The target is dUTP diphosphatase, with the sequence: MKTRGFEKVAKYMDVEFPMPERKTQFSAGYDISAAEEVVLEPGKLVLVPTGVKAYMQTGEFLGLHIRSSMAVKKHLMLVNNVGIIDADYYNNADNEGHIMVALMNMGTEAVTIPQGERIAQGIFFNYLTVDDDDKIEKAVRGGGFGSTGK

The starting minibinder has the sequence: SPDNEEFMEGIEQVWRWRMQLRHEDALALALQKLERLKHDRLLGNILRGTVNVARQRIAAQRAAQ

Modelled complex:
């Protein structure tokens, strides 16, 4: 029975890069690698493909955090600070749940991220809900947002 | 794709305004792009986070003044 994990998306099934793993016995995050080499010019955004999707349980999400070496030494930032991957992102009809890391180069020099380079850490979290959350109609992703639209 | 191109151009302009400390302009553009792209599971999610950062920057700027 599948509980939590990472799988390659079909587009990258034959591309070689490290699958997410924890490097030490006590590290909390799974290292997430670039599936392709990308070049980030100063002031430019790149959506870095990871080649993977993640499955998890209801009530969990995967938090994506930039590695400190990327932020401090390479001057890269996640454009949304922390990526949040919902449990129902996995195998969605639009992109199969492919995790992309949106990086901006805040420095003055171009940065090259080689294929297989670790760019982020993924940590699985639980989230809590407010009282009566189950009494509120939830929007259906992919066009079912008519009631809340936002 | 056209949606990807609109997203990339939009985010880059948001960041240019952010660097110029024009945070209200950055927020307005991020909201505009979010309204157009909110149905996209990837791009919409990134734009929601981008809106949140713009709001935080406005609050920080006002507190410093």
């Amino acid at each position: 029975m599948k509980t939590r994990g990472f799988e390659k998306v079909a587009k990258y099934m034959d591309v070689e890069f490290p699958m997410p793993e924890r490097k030490t016995q006590f590290s909390a995050g799974y290292d997430i690698s670039a599936a392709e080499e990308v070049v980030l010019e100063p002031g430019k955004l790149v959506l870095v493909p990871t080649g993977v999707k993640a499955y998890m349980q209801t009530g969990e999400f995967l938090g994506l955090h930039i590695r400190s070496s990327m932020a401090v030494k390479k001057h890269l930032m996640l454009v949304n600070n922390v990526g949040i991957i919902d449990a129902d992102y996995y195998n969605n009809a639009d992109n199969e749940g492919h995790i992309m890391v949106a990086l901006m180069n805040m420095g003055t020099e171009a940065v090259t991220i080689p294929q297989g380079e670790r760019i982020a850490q993924g940590i699985f979290f639980n989230y809590l809900t407010v009282d009566d959350d189950d009494k509120i109609e939830k929007a259906v992703r992919g066009g079912g947002f008519g009631s809340t639209g936002k | 794709s056209p949606d990807n191109e609109e997203f990339m151009e939009g985010i880059e302009q948001v960041w240019r305004w952010r660097m110029q400390l024009r945070h209200e302009d950055a927020l307005a553009l991020a909201l505009q792009k979010l309204e157009r792209l909110k149905h996209d599971r990837l791009l919409g999610n990134i734009l929601r986070g981008t809106v949140n950062v713009a709001r935080q920057r406005i609050a920080a700027q006002r507190a410093a003044q």

All structures and effects on binding described here are computed, and none has been tested by experiment.

The first mutant puts Thr50Trp on the binder, and predicted binding goes down relative to the starting design. Thr50, in helix 3, only grazes the target's Val79 and Asn80. With tryptophan there, the binder cannot be placed reliably on the target, so there are no new contacts to read. The indole ring is probably too large for the space.

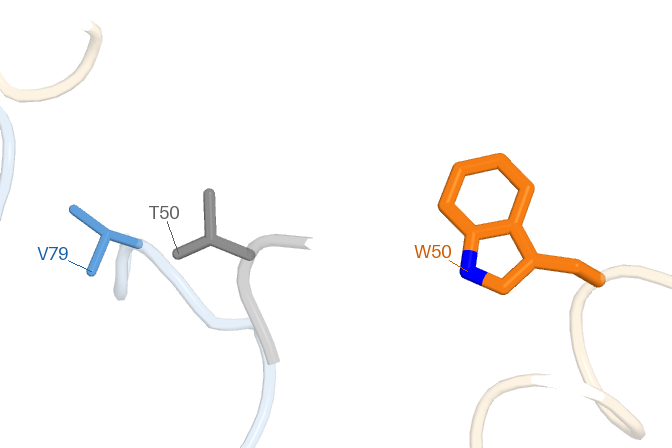
Thr50Trp is overlaid on the starting pose beside target Val79, with the old side chain in gray, the new one in orange and the target in blue. Here and below, any dashes link polar atoms that lie close in one sampled model; the text goes by what most predictions agree on, which may be fewer bonds.

The likely effect of Glu12Ile, in the binder's helix 1, is that binding gets weaker. Glu12 lies against the target's Lys44, forms a salt bridge with it and hydrogen bonds to the backbone of neighboring Leu45. An isoleucine side chain can make neither polar interaction, which may be why this mutant has no dependable bound model.

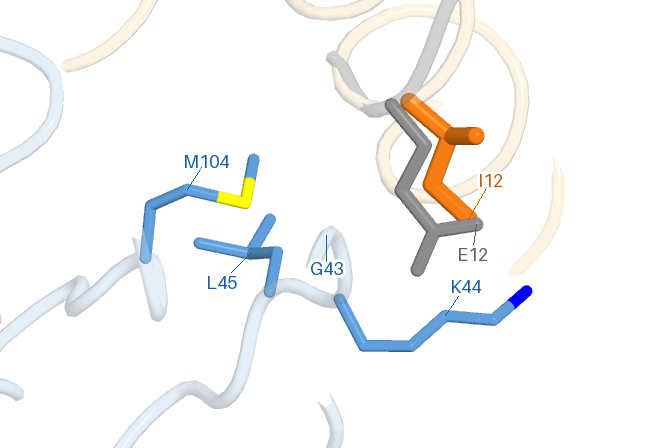
Glu12Ile is overlaid on the starting pose near target Lys44, Leu45 and Met104.

Computationally, the binder carrying Glu12Asp binds less favorably than the starting design. Aspartate keeps the negative charge but is one methylene shorter, and the mutant's position on the target is uncertain. Charge alone appears insufficient: reaching both the target's Lys44 and its Leu45 backbone may take the full length of glutamate.

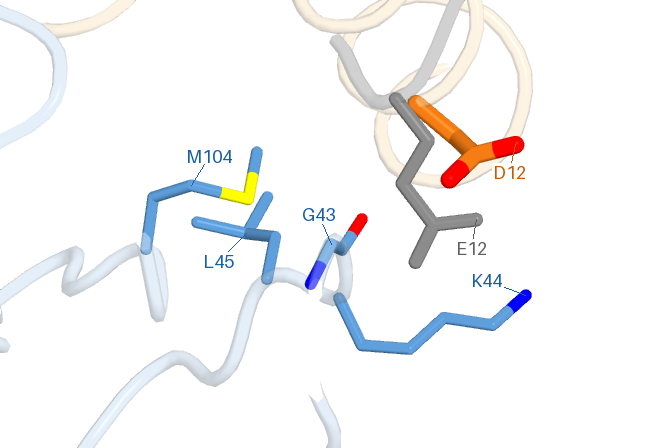
Glu12Asp is overlaid on the starting pose near target Lys44, Leu45 and Met104.

Glu12Lys is expected to weaken binding. It replaces the salt bridge partner of the target's Lys44 with another positive charge. Repulsion is a reasonable inference, although no trustworthy model of the complex is available to show it.

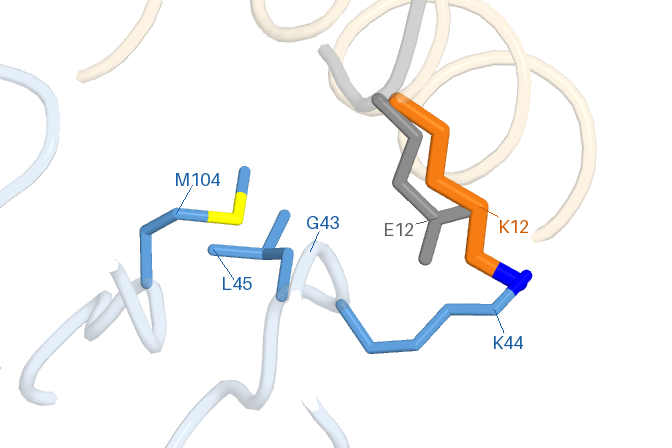
Glu12Lys is overlaid on the starting pose near target Lys44, Leu45 and Met104.

Under Ile11Lys, predicted affinity for the target goes down. Ile11, in helix 1, rests on the target's Leu45 and Val79, two nonpolar side chains that offer nothing to offset the cost of burying a charge. That mismatch could explain why the lysine mutant finds no well-defined placement.

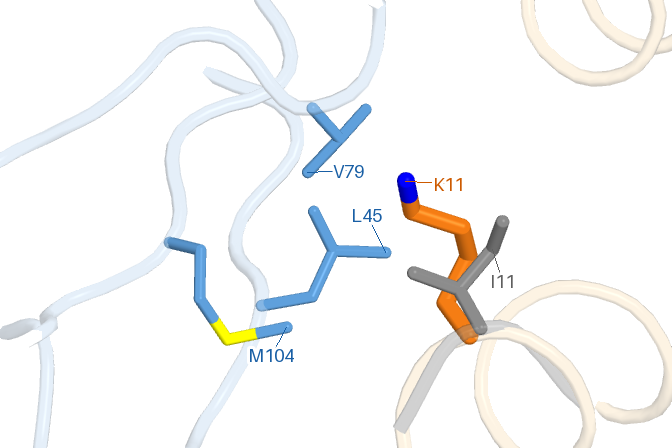
Ile11Lys is overlaid on the starting pose among target Leu45, Val79 and Met104.

With Ile46Ser on the binder, computed binding falls below that of the starting design. Ile46, in helix 3, covers Ala102 on a target strand. Serine is short and polar and would presumably leave that nonpolar spot poorly covered, though the mutant's bound structure is too uncertain to confirm this. The starting sequence remains the best design so far.

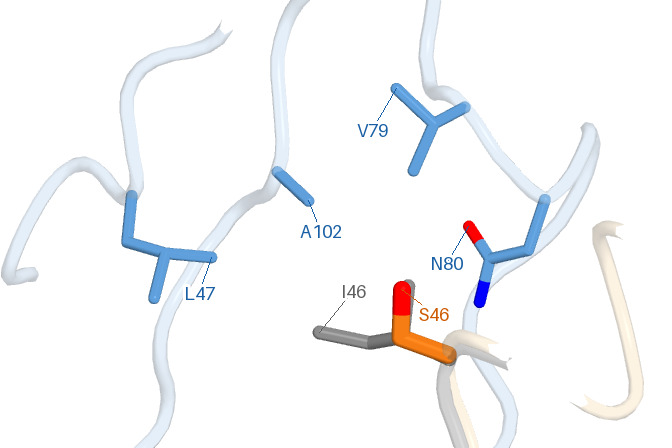
Ile46Ser is overlaid on the starting pose near target Leu47, Val79, Asn80 and Ala102.

The likely effect of Ile11Val is that binding gets much stronger. Valine meets the same target residues as isoleucine, Leu45 and Val79, so the contacts do not account for the size of the gain. It stays nonpolar and beta-branched while shedding one carbon, which may let helix 1 sit more comfortably. This mutant becomes the best design so far, and Val11 is carried forward.

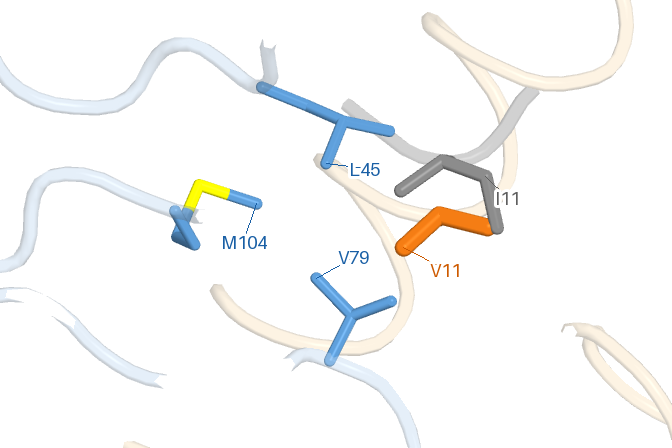
Ile11Val is shown with target Leu45, Val79 and Met104.

Computationally, adding Arg41Glu gives less favorable binding than the best design so far. Arg41, in helix 3, forms a salt bridge with the target's Asp88, hydrogen bonds to its backbone, and leans on target Tyr89, Asn92 and Arg141, despite sharing a charge with Arg141. Glutamate keeps the Tyr89 contact and pairs with Arg141, but gives up Asp88 and Asn92 and sits near the negative charge of target Asp94.

Elsewhere, binder Asn4 gains a contact with target Leu47 and binder Arg48 is no longer close to target Arg141, while binder Ile46 and Val53 lose target Ala102 and Asn80, respectively. The new salt bridge apparently does not repay these losses, and Arg41 stays.

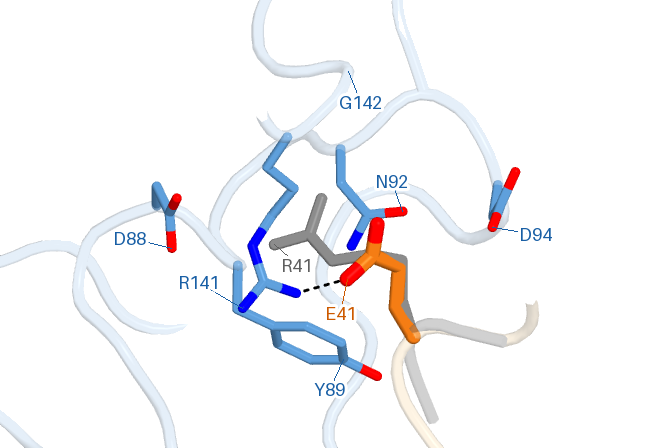
Arg41Glu is shown with target Asp88, Tyr89, Asn92, Asp94 and Arg141.

Thr50Val is expected to improve binding. Threonine only brushes the target's Val79 and Asn80, whereas valine settles against Val79. The two side chains have nearly the same shape, so the benefit plausibly comes from offering a methyl in place of a hydroxyl to a nonpolar neighbor, without the bulk of tryptophan. Val50 joins Val11 in the best design so far.

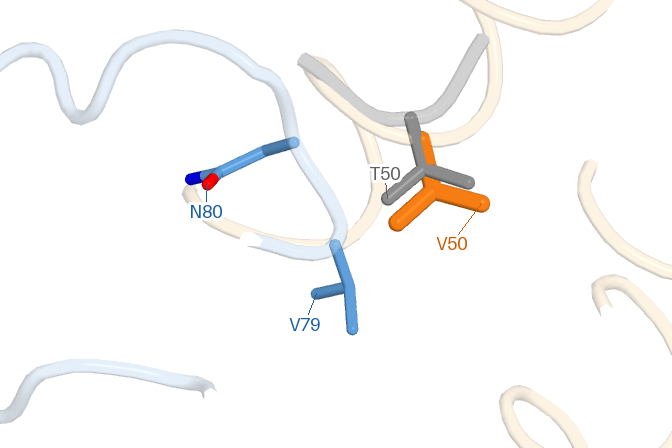
Thr50Val is shown with target Val79 and Asn80.

Under Asn4Glu, modeled affinity holds steady. This position lies near the start of the binder's helix 1, and neither side chain keeps a lasting contact with the target, so the added charge seems to have nothing to act on. The mutation is not kept.

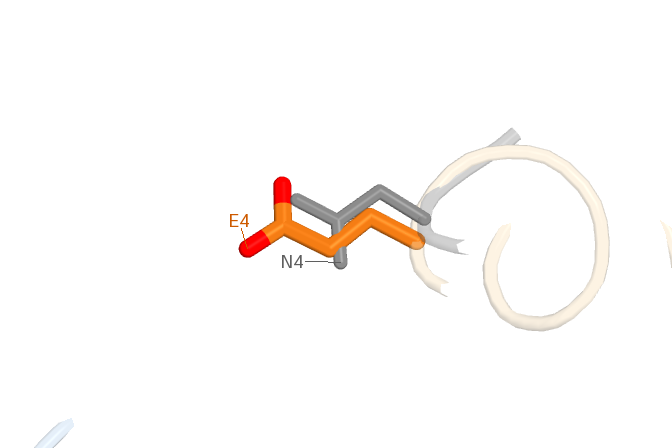
Asn4Glu is shown with no target residue near enough to draw.

Trp15Val on the binder sends predicted binding sharply up from the best design so far. Tryptophan at this helix 1 position lies on a hydrophobic patch formed by the target's Met77, Val79, Met104 and Met106, and the much smaller valine reaches the same residues. Binder Arg18 also gains a hydrogen bond to the backbone of target Val79, while binder Val53 loses its contact with target Asn81. One reading is that the large ring props the helix away from the surface and valine allows a closer fit. Val15 is carried forward with Val11 and Val50.

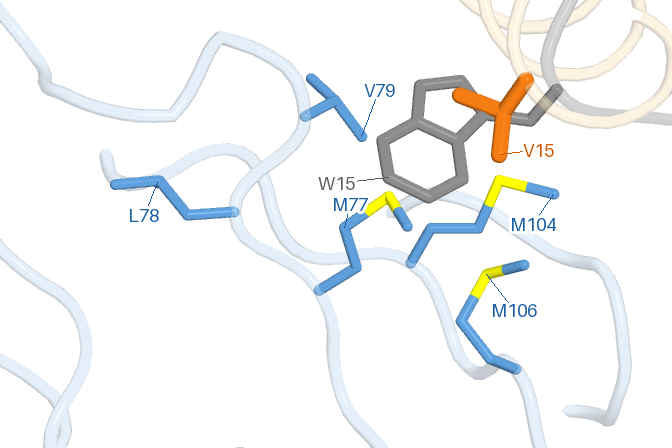
Trp15Val is shown with target Met77, Val79, Met104 and Met106.

The likely effect of Glu12Trp is that binding gets much weaker. In the best design so far, Glu12 touches the target's Lys44, Leu45 and Met104 while keeping its salt bridge and backbone hydrogen bond. Tryptophan adds bulk, removes the carboxylate and yields no credible bound arrangement. Together with the isoleucine, aspartate and lysine mutants, this suggests that the site needs both the charge and the reach of glutamate.

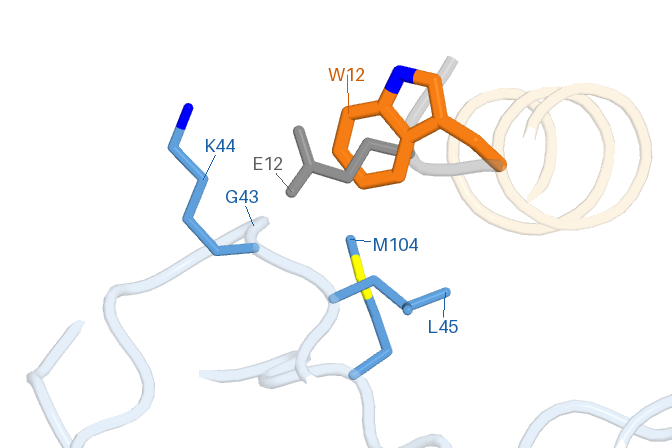
Glu12Trp is shown with target Gly43, Lys44, Leu45 and Met104.

Computationally, the binder carrying Gly44Ser binds comparably to the best design so far. Neither glycine nor serine at this helix 3 position engages the target consistently. Binder Arg41 picks up some packing against target Asp88, already its partner, with no evident benefit, and Gly44 is retained.

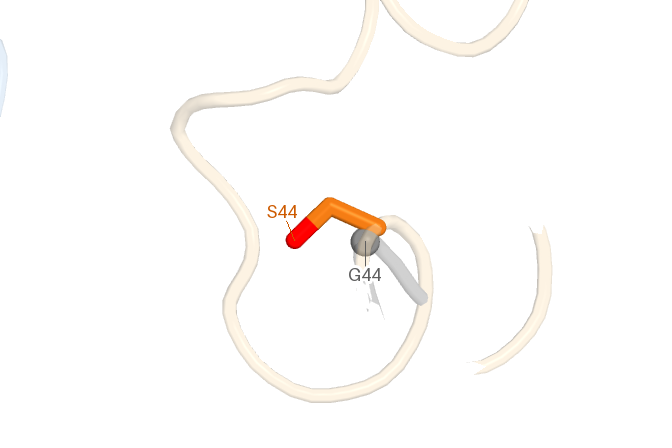
Gly44Ser is shown with no target residue near enough to draw.

Gly49Ala is expected to weaken binding. Gly49, in helix 3, skims the target's Asn80, and alanine's methyl group makes a fuller contact with it. Binder Met8 gains target Val46, but binder Ile46 loses target Ala102, and binder Val53 shifts from target Asn80 to Asn81. The methyl may act as a wedge where the helix passes close to this target loop, so an added contact need not mean a better fit.

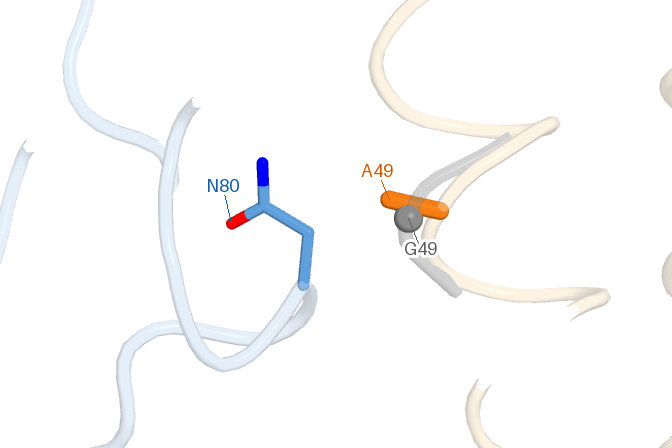
Gly49Ala is shown with target Asn80.

Under Met8Ser, predicted affinity stays about the same. Met8, in helix 1, lies across the target's Leu45 and Leu47, while serine hardly reaches Leu45. The lost packing seems to matter little, perhaps because binder Phe7 covers the same leucines. The best design so far keeps Met8.

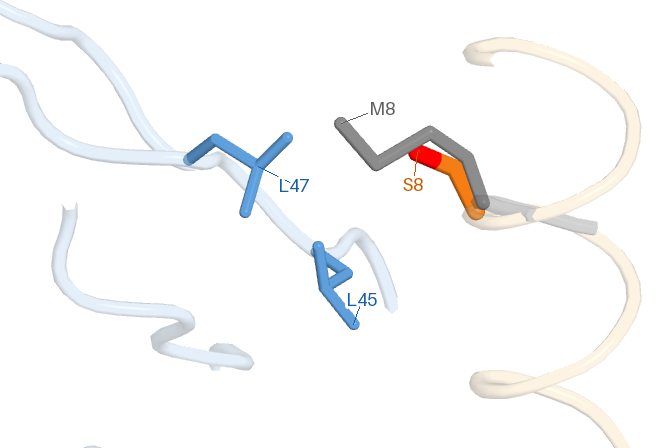
Met8Ser is shown with target Leu45 and Leu47.

With Gly49Ser on the binder, modeled binding drops relative to the best design so far. Like alanine, serine presses on the target's Asn80 where glycine only skims it, and binder Val53 again gains target Asn81. This time binder Ile46 keeps target Ala102, so losing that contact cannot explain both results. The simpler inference is that even a small side chain, polar or not, crowds the loop.

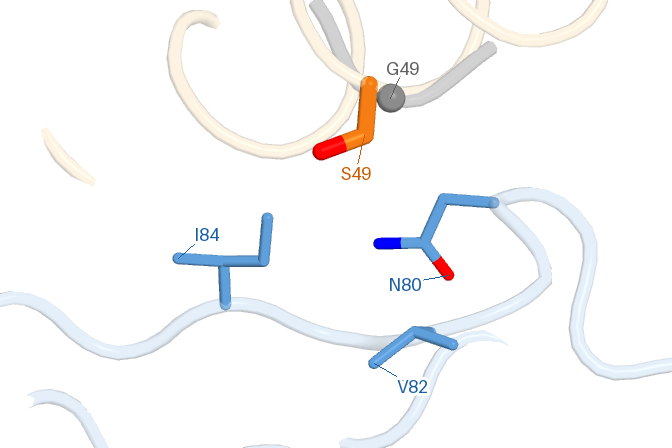
Gly49Ser is shown with target Asn80, Val82 and Ile84.

The likely effect of Asn45Met is that binding gets neither stronger nor weaker. Asn45, in helix 3, hydrogen bonds to the backbone of the target's Ile84. Methionine trades that bond for packing against target Ile85 and Tyr89, and binder Val53 gains target Asn81. The exchange appears roughly even, and Asn45 stays.

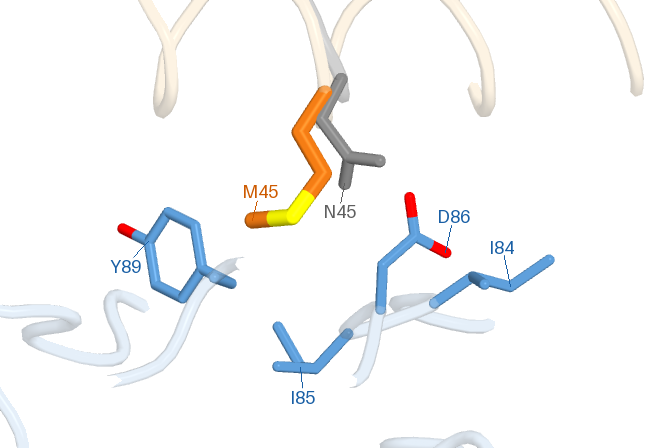
Asn45Met is shown with target Ile84, Ile85, Asp86 and Tyr89.

The highest-ranked design in the series combines Ile11Val, Trp15Val and Thr50Val and is predicted to bind far better than the starting design. Its sequence is: SPDNEEFMEGVEQVVRWRMQLRHEDALALALQKLERLKHDRLLGNILRGVVNVARQRIAAQRAAQ

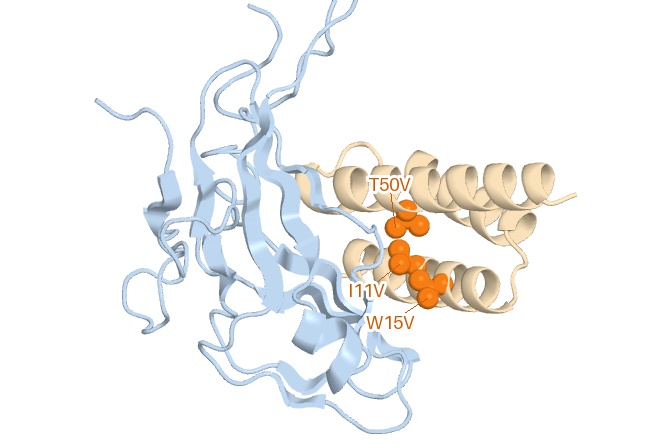
The whole final complex is shown with the target in pale blue, the binder in pale orange and the side chains that differ from the start as orange spheres.

The predictions favor a binder that lays compact nonpolar side chains from helices 1 and 3 around the target's Val79. Valine is the best residue tried at binder position 11, which also meets target Leu45, at position 15, which also meets target Met77, Met104 and Met106, and at position 50, beside target Asn80. Binder position 46 does better with isoleucine than serine over target Ala102. Binder Phe7, Met19 and Leu42 extend the nonpolar face, though no mutant tests their contribution.

Among polar contacts, the predictions favor glutamate at binder position 12, to reach the target's Lys44 and Leu45 backbone, and arginine at position 41, to engage target Asp88. Binder Arg18 adds a hydrogen bond to the target's Val79 backbone, whose separate worth is unknown. Binder position 49 is best left as glycine, while positions 4, 8, 44 and 45 each tolerate the one substitution tried. The changes to avoid on the binder are replacing Glu12, reversing the charge at 41, placing lysine at 11 or serine at 46, adding a side chain at 49, and using a residue as bulky as tryptophan at 15 or 50.